Q: The target is a bacterial aminopeptidase P family protein. What are the sequences?

Target: MAGYTGISLYIFEKRVAEIAEYVRKNRLDGAFIFSDEYRAGFTTYFSDYKPINVIEESPQGIFITPEGHVTLFLGAINAQSAAKVSWIKDIRNFSTLSEYFKTLKEKKGEPLLIGLSGQELLPVKYFRLLQGWLVGNDYIDMDEKLTAMRAVKEQEEIELAKYAAKIGDMSLKACVEQMKNREVTEIDLCATAEYVMKSNGCDLSCATVLSSGMNTEVPTWRPTHKKIGNGEAVIIDVAPAYKGYATDVAITVINGKAAKEQEDILKASRDTVIRSIESLRPGEPACRIYEMFLMNAKKNHVEQFFEPYAKGLRAVGHSIGLDCVERPNLDDDASFIMEPGMTLATKFDLHGMAWGGLRIEAVMLVEEDRCSSLNRYLYEL

Starting minibinder: GLTPEERERAYREAREIRDRRKAGLLAILEADELKGTAAAYAAEVTLEMLDELDDDQLVVFFR

The two are predicted to dock like this:
Amino acid sequence: MAGYTGISLYIFEKRVAEIAEYVRKNRLDGAFIFSDEYRAGFTTYFSDYKPINVIEESPQGIFITPEGHVTLFLGAINAQSAAKVSWIKDIRNFSTLSEYFKTLKEKKGEPLLIGLSGQELLPVKYFRLLQGWLVGNDYIDMDEKLTAMRAVKEQEEIELAKYAAKIGDMSLKACVEQMKNREVTEIDLCATAEYVMKSNGCDLSCATVLSSGMNTEVPTWRPTHKKIGNGEAVIIDVAPAYKGYATDVAITVINGKAAKEQEDILKASRDTVIRSIESLRPGEPACRIYEMFLMNAKKNHVEQFFEPYAKGLRAVGHSIGLDCVERPNLDDDASFIMEPGMTLATKFDLHGMAWGGLRIEAVMLVEEDRCSSLNRYLYEL
Amino acid sequence: GLTPEERERAYREAREIRDRRKAGLLAILEADELKGTAAAYAAEVTLEMLDELDDDQLVVFFR
Repeated sequence: MAGYTGISLYIFEKRVAEIAEYVRKNRLDGAFIFSDEYRAGFTTYFSDYKPINVIEESPQGIFITPEGHVTLFLGAINAQSAAKVSWIKDIRNFSTLSEYFKTLKEKKGEPLLIGLSGQELLPVKYFRLLQGWLVGNDYIDMDEKLTAMRAVKEQEEIELAKYAAKIGDMSLKACVEQMKNREVTEIDLCATAEYVMKSNGCDLSCATVLSSGMNTEVPTWRPTHKKIGNGEAVIIDVAPAYKGYATDVAITVINGKAAKEQEDILKASRDTVIRSIESLRPGEPACRIYEMFLMNAKKNHVEQFFEPYAKGLRAVGHSIGLDCVERPNLDDDASFIMEPGMTLATKFDLHGMAWGGLRIEAVMLVEEDRCSSLNRYLYEL
Repeated sequence: GLTPEERERAYREAREIRDRRKAGLLAILEADELKGTAAAYAAEVTLEMLDELDDDQLVVFFR
């Protein structure tokens, strides 16, 4: 019986053991980890199960004791599939969660000191059912701990990220070939990209962004029936997940005949992403990525288009793994050190040009002595 | 790890899946009514990918 990712069981056991040790070291009564179907990475990381629900909310709760016992809480529908997929044997209905905490409190004889991860996802209604059992009606935040664990990938995780990257590249290539051979709408290209993903066993980790012409100015764009005109820029931004592990890759191409300025800026932008990734090294602070992108935008005389898009944020990407967007972010002041095993989606965006905007995005793998791009199609353009 | 016999069986099984999949993809490309569709463009890129995978990669991909 294979779990959701197909990753080896000993890795999940090691992850649980690390949290159990953290719980003991910090004198916690346990760790409660929560997520849902939409950003399932916190819980899937331990359970090797991703909730499926189109009828109701799909909560997944995981409780890890100081002794290393793991209990998985799911809605009744998902508990049945989890029993066939997850390595965790102690699977309970999510409706029993409050009674489970009550029982722990009664055994202890005093309020529980609980670590919580996934607090951004936990509905208030579920927290209210638990808070009366807890010290100070509150929890100890464990997101930083789990984020740090998830940020540095095991080799088996990296292999899945490589397959996701390959399928992302295939999606982009299919779109470009379709554009060359027929008149298309934004929806036509989106459908082709997603057909490639689904037909190769991927789910979407994020929405597909497909924009053309002046629509490329808008950072989040739902594709429309707009026919893509000759000379228009087209952003194709895809995020397939292969057995749970996401890629996030984008190119910008011109439909039909490109003006020289368009060709020059697009080539310079692809070169910026490629050369930046290849020049970065483990041990550098992550803000170095922003610095290199800004330096290249200045060198290429496009700095005025680089800043307006990220008003107030100045982010050039994010961590990626079981979720398309994970922490930490690649902010302009990001101080975390790039370590071997990190996968980081790097985004170079320009906006405000007379013909629209562009996005070039590739997932960087931090290796032992260098960095490389997992996405390869942008090298062929 | 797998024994040599188990590994060779896994390779054969993965190659059989690949070959069956390729036959279906080629049939899509031969169908005139499918030219210019998402399925046809997906078949082209998928065939290219399947030809690039070695035996170890095929086993992982079809696992």

A: All structures and binding effects here are model predictions, not experimental findings.

Q: What do the binder mutations M49->F and V60->F do?

A: Predicted binding is improved. On binder helix 2, F49 keeps methionine's contacts with target K166 and M170 and adds Y163. On helix 3, F60 retains target Y163 and also reaches L160. The rings probably cover this hydrophobic patch more fully, though their separate contributions are unknown. This variant becomes the parent.

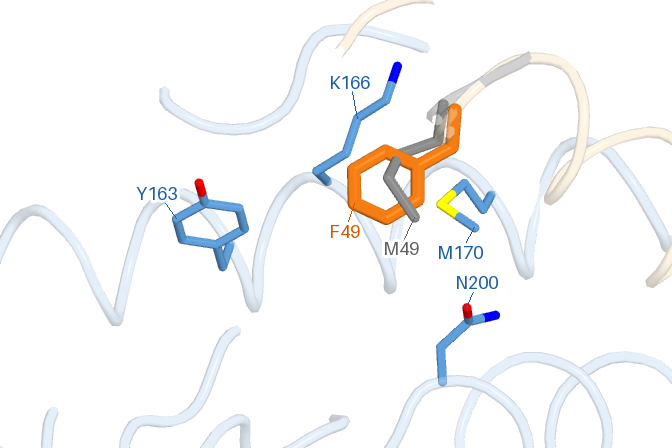
M49->F beside target Y163, K166 and M170, with the old side chain gray, the new one orange and target residues blue. Only one of the repeated predictions is pictured each time, with dashes for its possible hydrogen bonds; the discussion ignores those that don't recur across predictions.

Q: What about A38->L, E52->M and R63->Q?

A: The modelled interaction gets much weaker, with no reliable placement of the binder. In the parent, A38 rests against target T192 and Y195, E52 forms a salt bridge with target K166, and terminal R63 only grazes the surface. Leucine may crowd its site and methionine cannot form the salt bridge, but the causes are not separable.

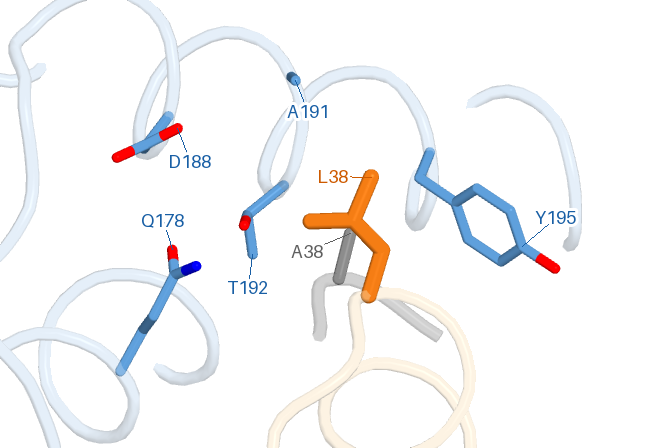
A38->L near target A191, T192 and Y195.

Q: And A38->P, E44->K and F61->Y?

A: Predicted binding is essentially unchanged, so the parent stays. P38 adds target A191 to alanine's contacts, and K44 forms a salt bridge with target E177 where glutamate had no stable partner. Y61 keeps target Y163 but trades packing against Y242 for a backbone hydrogen bond, while binder F60 loses Y163. Gains and losses may cancel.

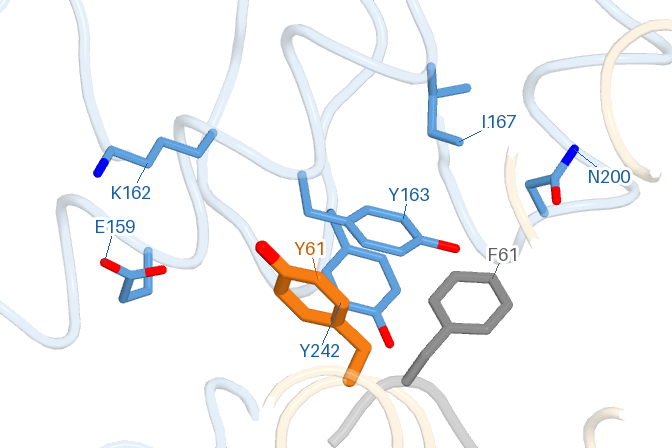
F61->Y near target E159, Y163 and Y242.

Q: How do Q57->F and R63->N fare?

A: They reduce predicted binding. On helix 3, F57 lies against target Y163, which glutamine only brushed, but binder F61 loses that tyrosine and meets target N200 instead. The shorter N63 keeps a faint contact with target K243 and gives up those with T5 and G6. The added ring may displace an existing contact rather than add to it.

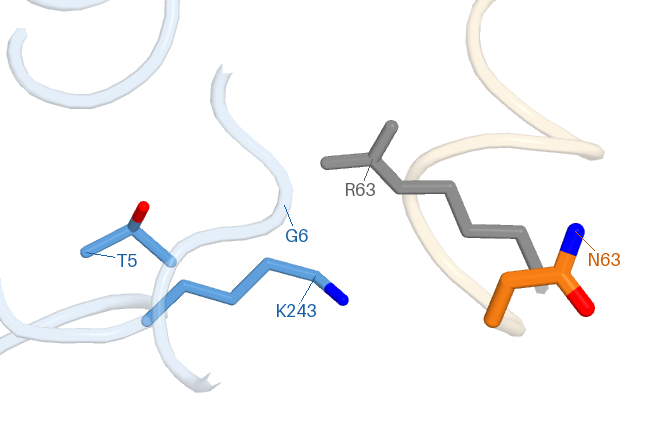
R63->N with target T5, G6 and K243.

Q: What happens with T46->D and F49->L?

A: The modelled interaction becomes far weaker, and the binder's position is uncertain. The parent's T46, on helix 2, hydrogen-bonds to target N200. Aspartate puts a charge there that may be costly to bury, while leucine removes the ring spanning target Y163, K166 and M170. Either could be responsible.

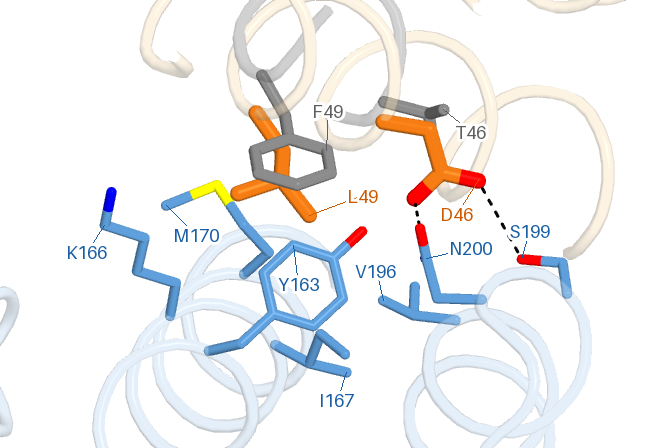
T46->D and F49->L among target Y163, K166, M170 and N200.

Q: What follows from R21->L and T46->L?

A: Predicted binding is greatly reduced, and no dependable complex emerges. In the parent, R21 reaches from helix 1 to hydrogen-bond with target N200 and the backbone of S199, while T46 also bonds to N200. Leucine side chains cannot make these bonds, which plausibly leaves the target's polar groups unsatisfied.

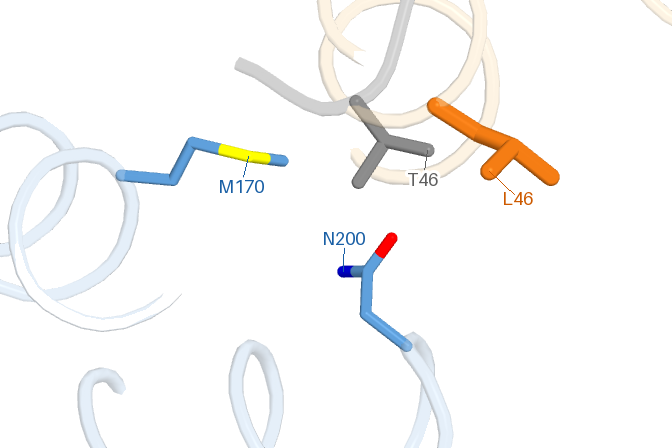
T46->L beside target M170 and N200.

Q: How about E48->D, F60->L and F61->Y?

A: This variant has a weaker modelled interaction. D48, shorter than glutamate, loses helix 2's salt bridge to target K173. L60 leaves target L160 and Y163 for E159. Y61 stays against Y163 and gains hydrogen bonds involving E159 and Y242, though it no longer packs against the latter. The new bonds apparently do not offset the losses.

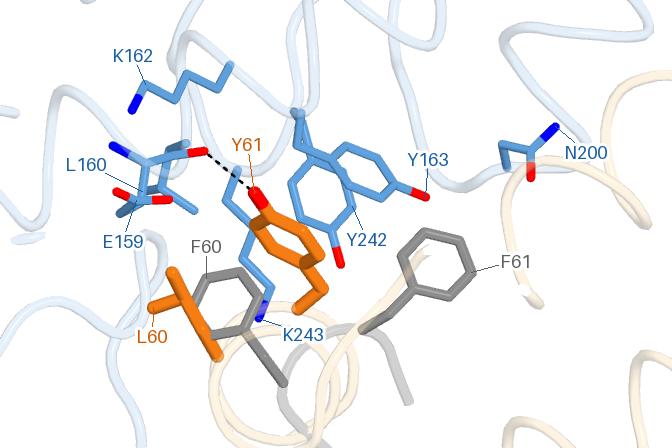
F60->L and F61->Y near target E159, L160, Y163 and Y242.

Q: What is the result of A38->Y, V45->L and E52->D?

A: A large reduction in predicted binding, with no trustworthy binding geometry. The parent's V45 nestles among target M170, K173, A174 and V196, where leucine may be too large. Tyrosine could likewise crowd target T192 and Y195, and aspartate may fall short of K166. These remain inferences.

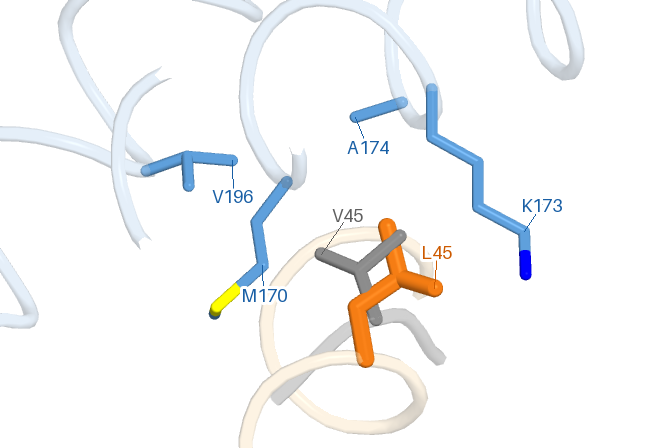
V45->L among target M170, K173, A174 and V196.

Q: And R21->M, T46->V and F61->Y?

A: The modelled interaction is much weaker, and the binder has no well-defined position. Valine is about threonine's size but lacks the hydroxyl for target N200, and methionine cannot reproduce arginine's hydrogen bonds. F61->Y appeared earlier in variants that kept a defined interface, so suspicion falls on the lost polar pair.

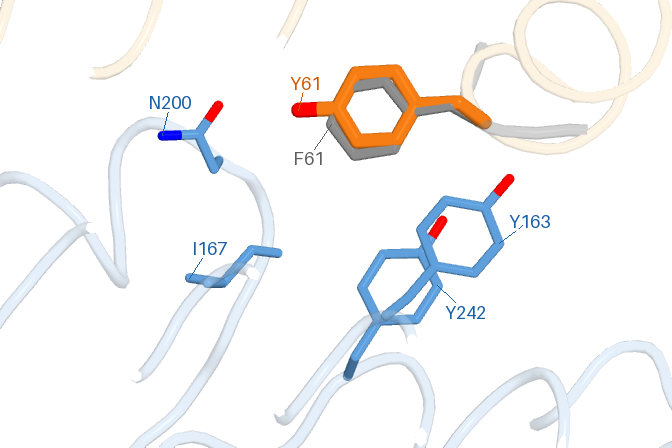
F61->Y, overlaid on the parent's pose, near target Y163, N200 and Y242.

Q: What do A39->M and Q57->R do?

A: Predicted binding is sharply reduced. On helix 2, M39 contacts target Y195 just as alanine did, and R57 goes from glutamine's glancing contact with target Y163 to a backbone hydrogen bond. These contacts do not explain the drop.

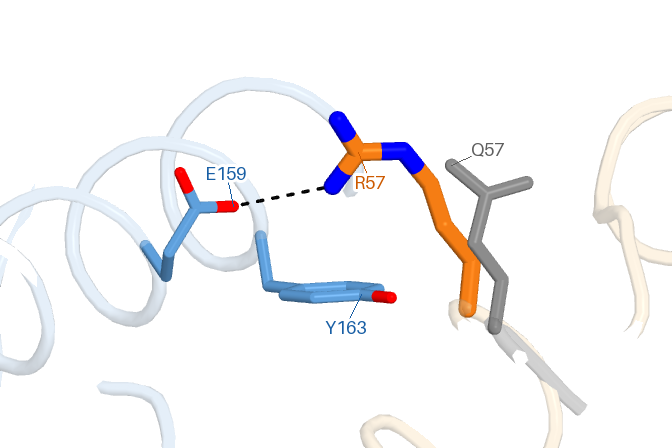
Q57->R beside target E159 and Y163.

Q: How does the variant with R21->Y, A39->L and F60->L behave?

A: Its modelled interaction is far weaker, leaving the arrangement of the complex unresolved. It gives up the arginine bonded to target S199 and N200, adds bulk against Y195, and removes the ring covering L160 and Y163. Any of these mutations could contribute.

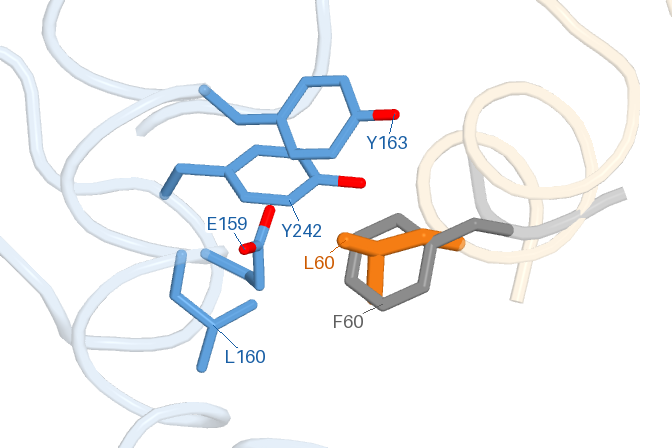
F60->L near target L160, Y163 and Y242.

Q: What about F49->Y with F60->L?

A: Predicted binding is greatly reduced, and the binder cannot be placed with confidence. Both mutations alter phenylalanines flanking target Y163. Tyrosine's hydroxyl may fit poorly near target K166 and M170, while leucine offers less surface to L160. An earlier F60->L variant lost less, which suggests, without isolating it, that Y49 adds to the damage.

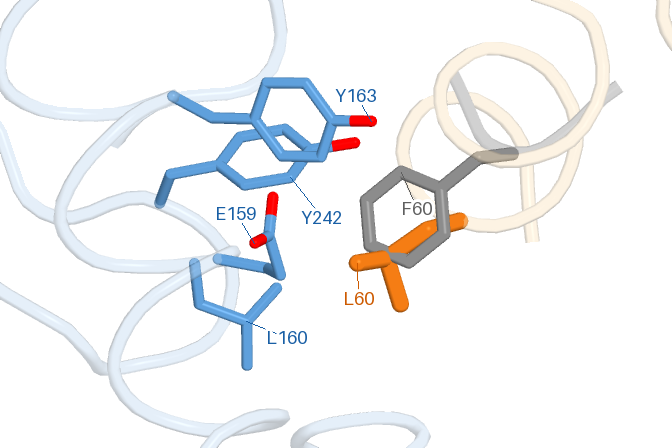
F60->L beside target E159, L160 and Y163.

Q: What comes of A38->P, E44->P and F61->I?

A: The modelled interaction gets stronger, and this variant becomes the parent. P38 again adds target A191 to T192 and Y195, and proline often suits the start of a helix. I61 preserves phenylalanine's contacts with target Y163 and Y242. P44, like the glutamate, has no lasting target contact, and binder V45 loses target A174. The contacts do not fully explain the gain, and A38->P also appeared in the unchanged variant, so no single mutation earns the credit.

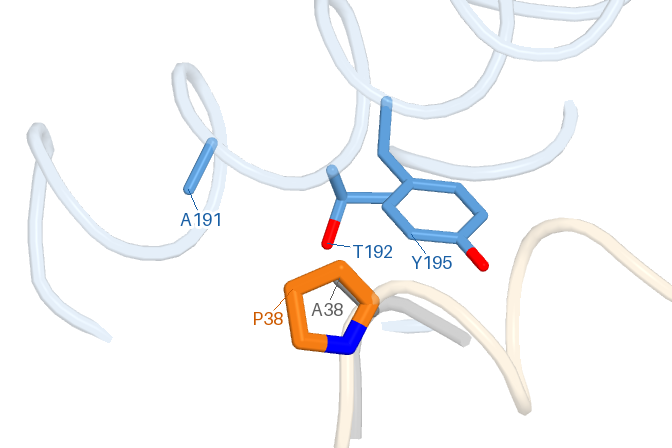
A38->P against target A191, T192 and Y195.

Q: Which design is best overall?

A: This latest parent, carrying A38->P, E44->P, M49->F, V60->F and F61->I. Its predicted binding is greatly improved over the start, and its interface is modelled with confidence.

Final minibinder: GLTPEERERAYREAREIRDRRKAGLLAILEADELKGTPAAYAAPVTLEFLDELDDDQLVFIFR

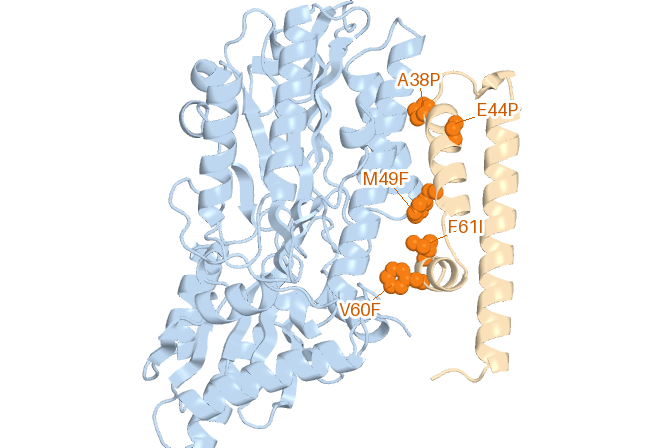
The final complex, with the target pale blue, the binder pale orange and side chains that differ from the start as orange spheres.

Q: What does this target want from a binder?

A: The predictions favor hydrophobic cover around target Y163: phenylalanines at binder positions 49 and 60, also reaching M170 and L160 respectively, and a nonpolar residue such as I61 against Y242. Along helix 2, they favor compact side chains: P38, A39 and A42 against target Y195, and V45 against M170 and K173. Binder Y41 lies against target E177 and Q178 and hydrogen-bonds to N181.

The favored design also keeps its polar partners: binder R21 and T46 at target S199 and N200, the glutamates E48 and E52 paired with target K173 and K166, and R63 at the target's loops.

The predictions argue against bulky residues at 38, 39 or 45, leucine at 49 or 60, shortened glutamates, and nonpolar replacements at 21 and 46. Because mutations always came in groups, these cautions are firmer for the combinations than for any single position.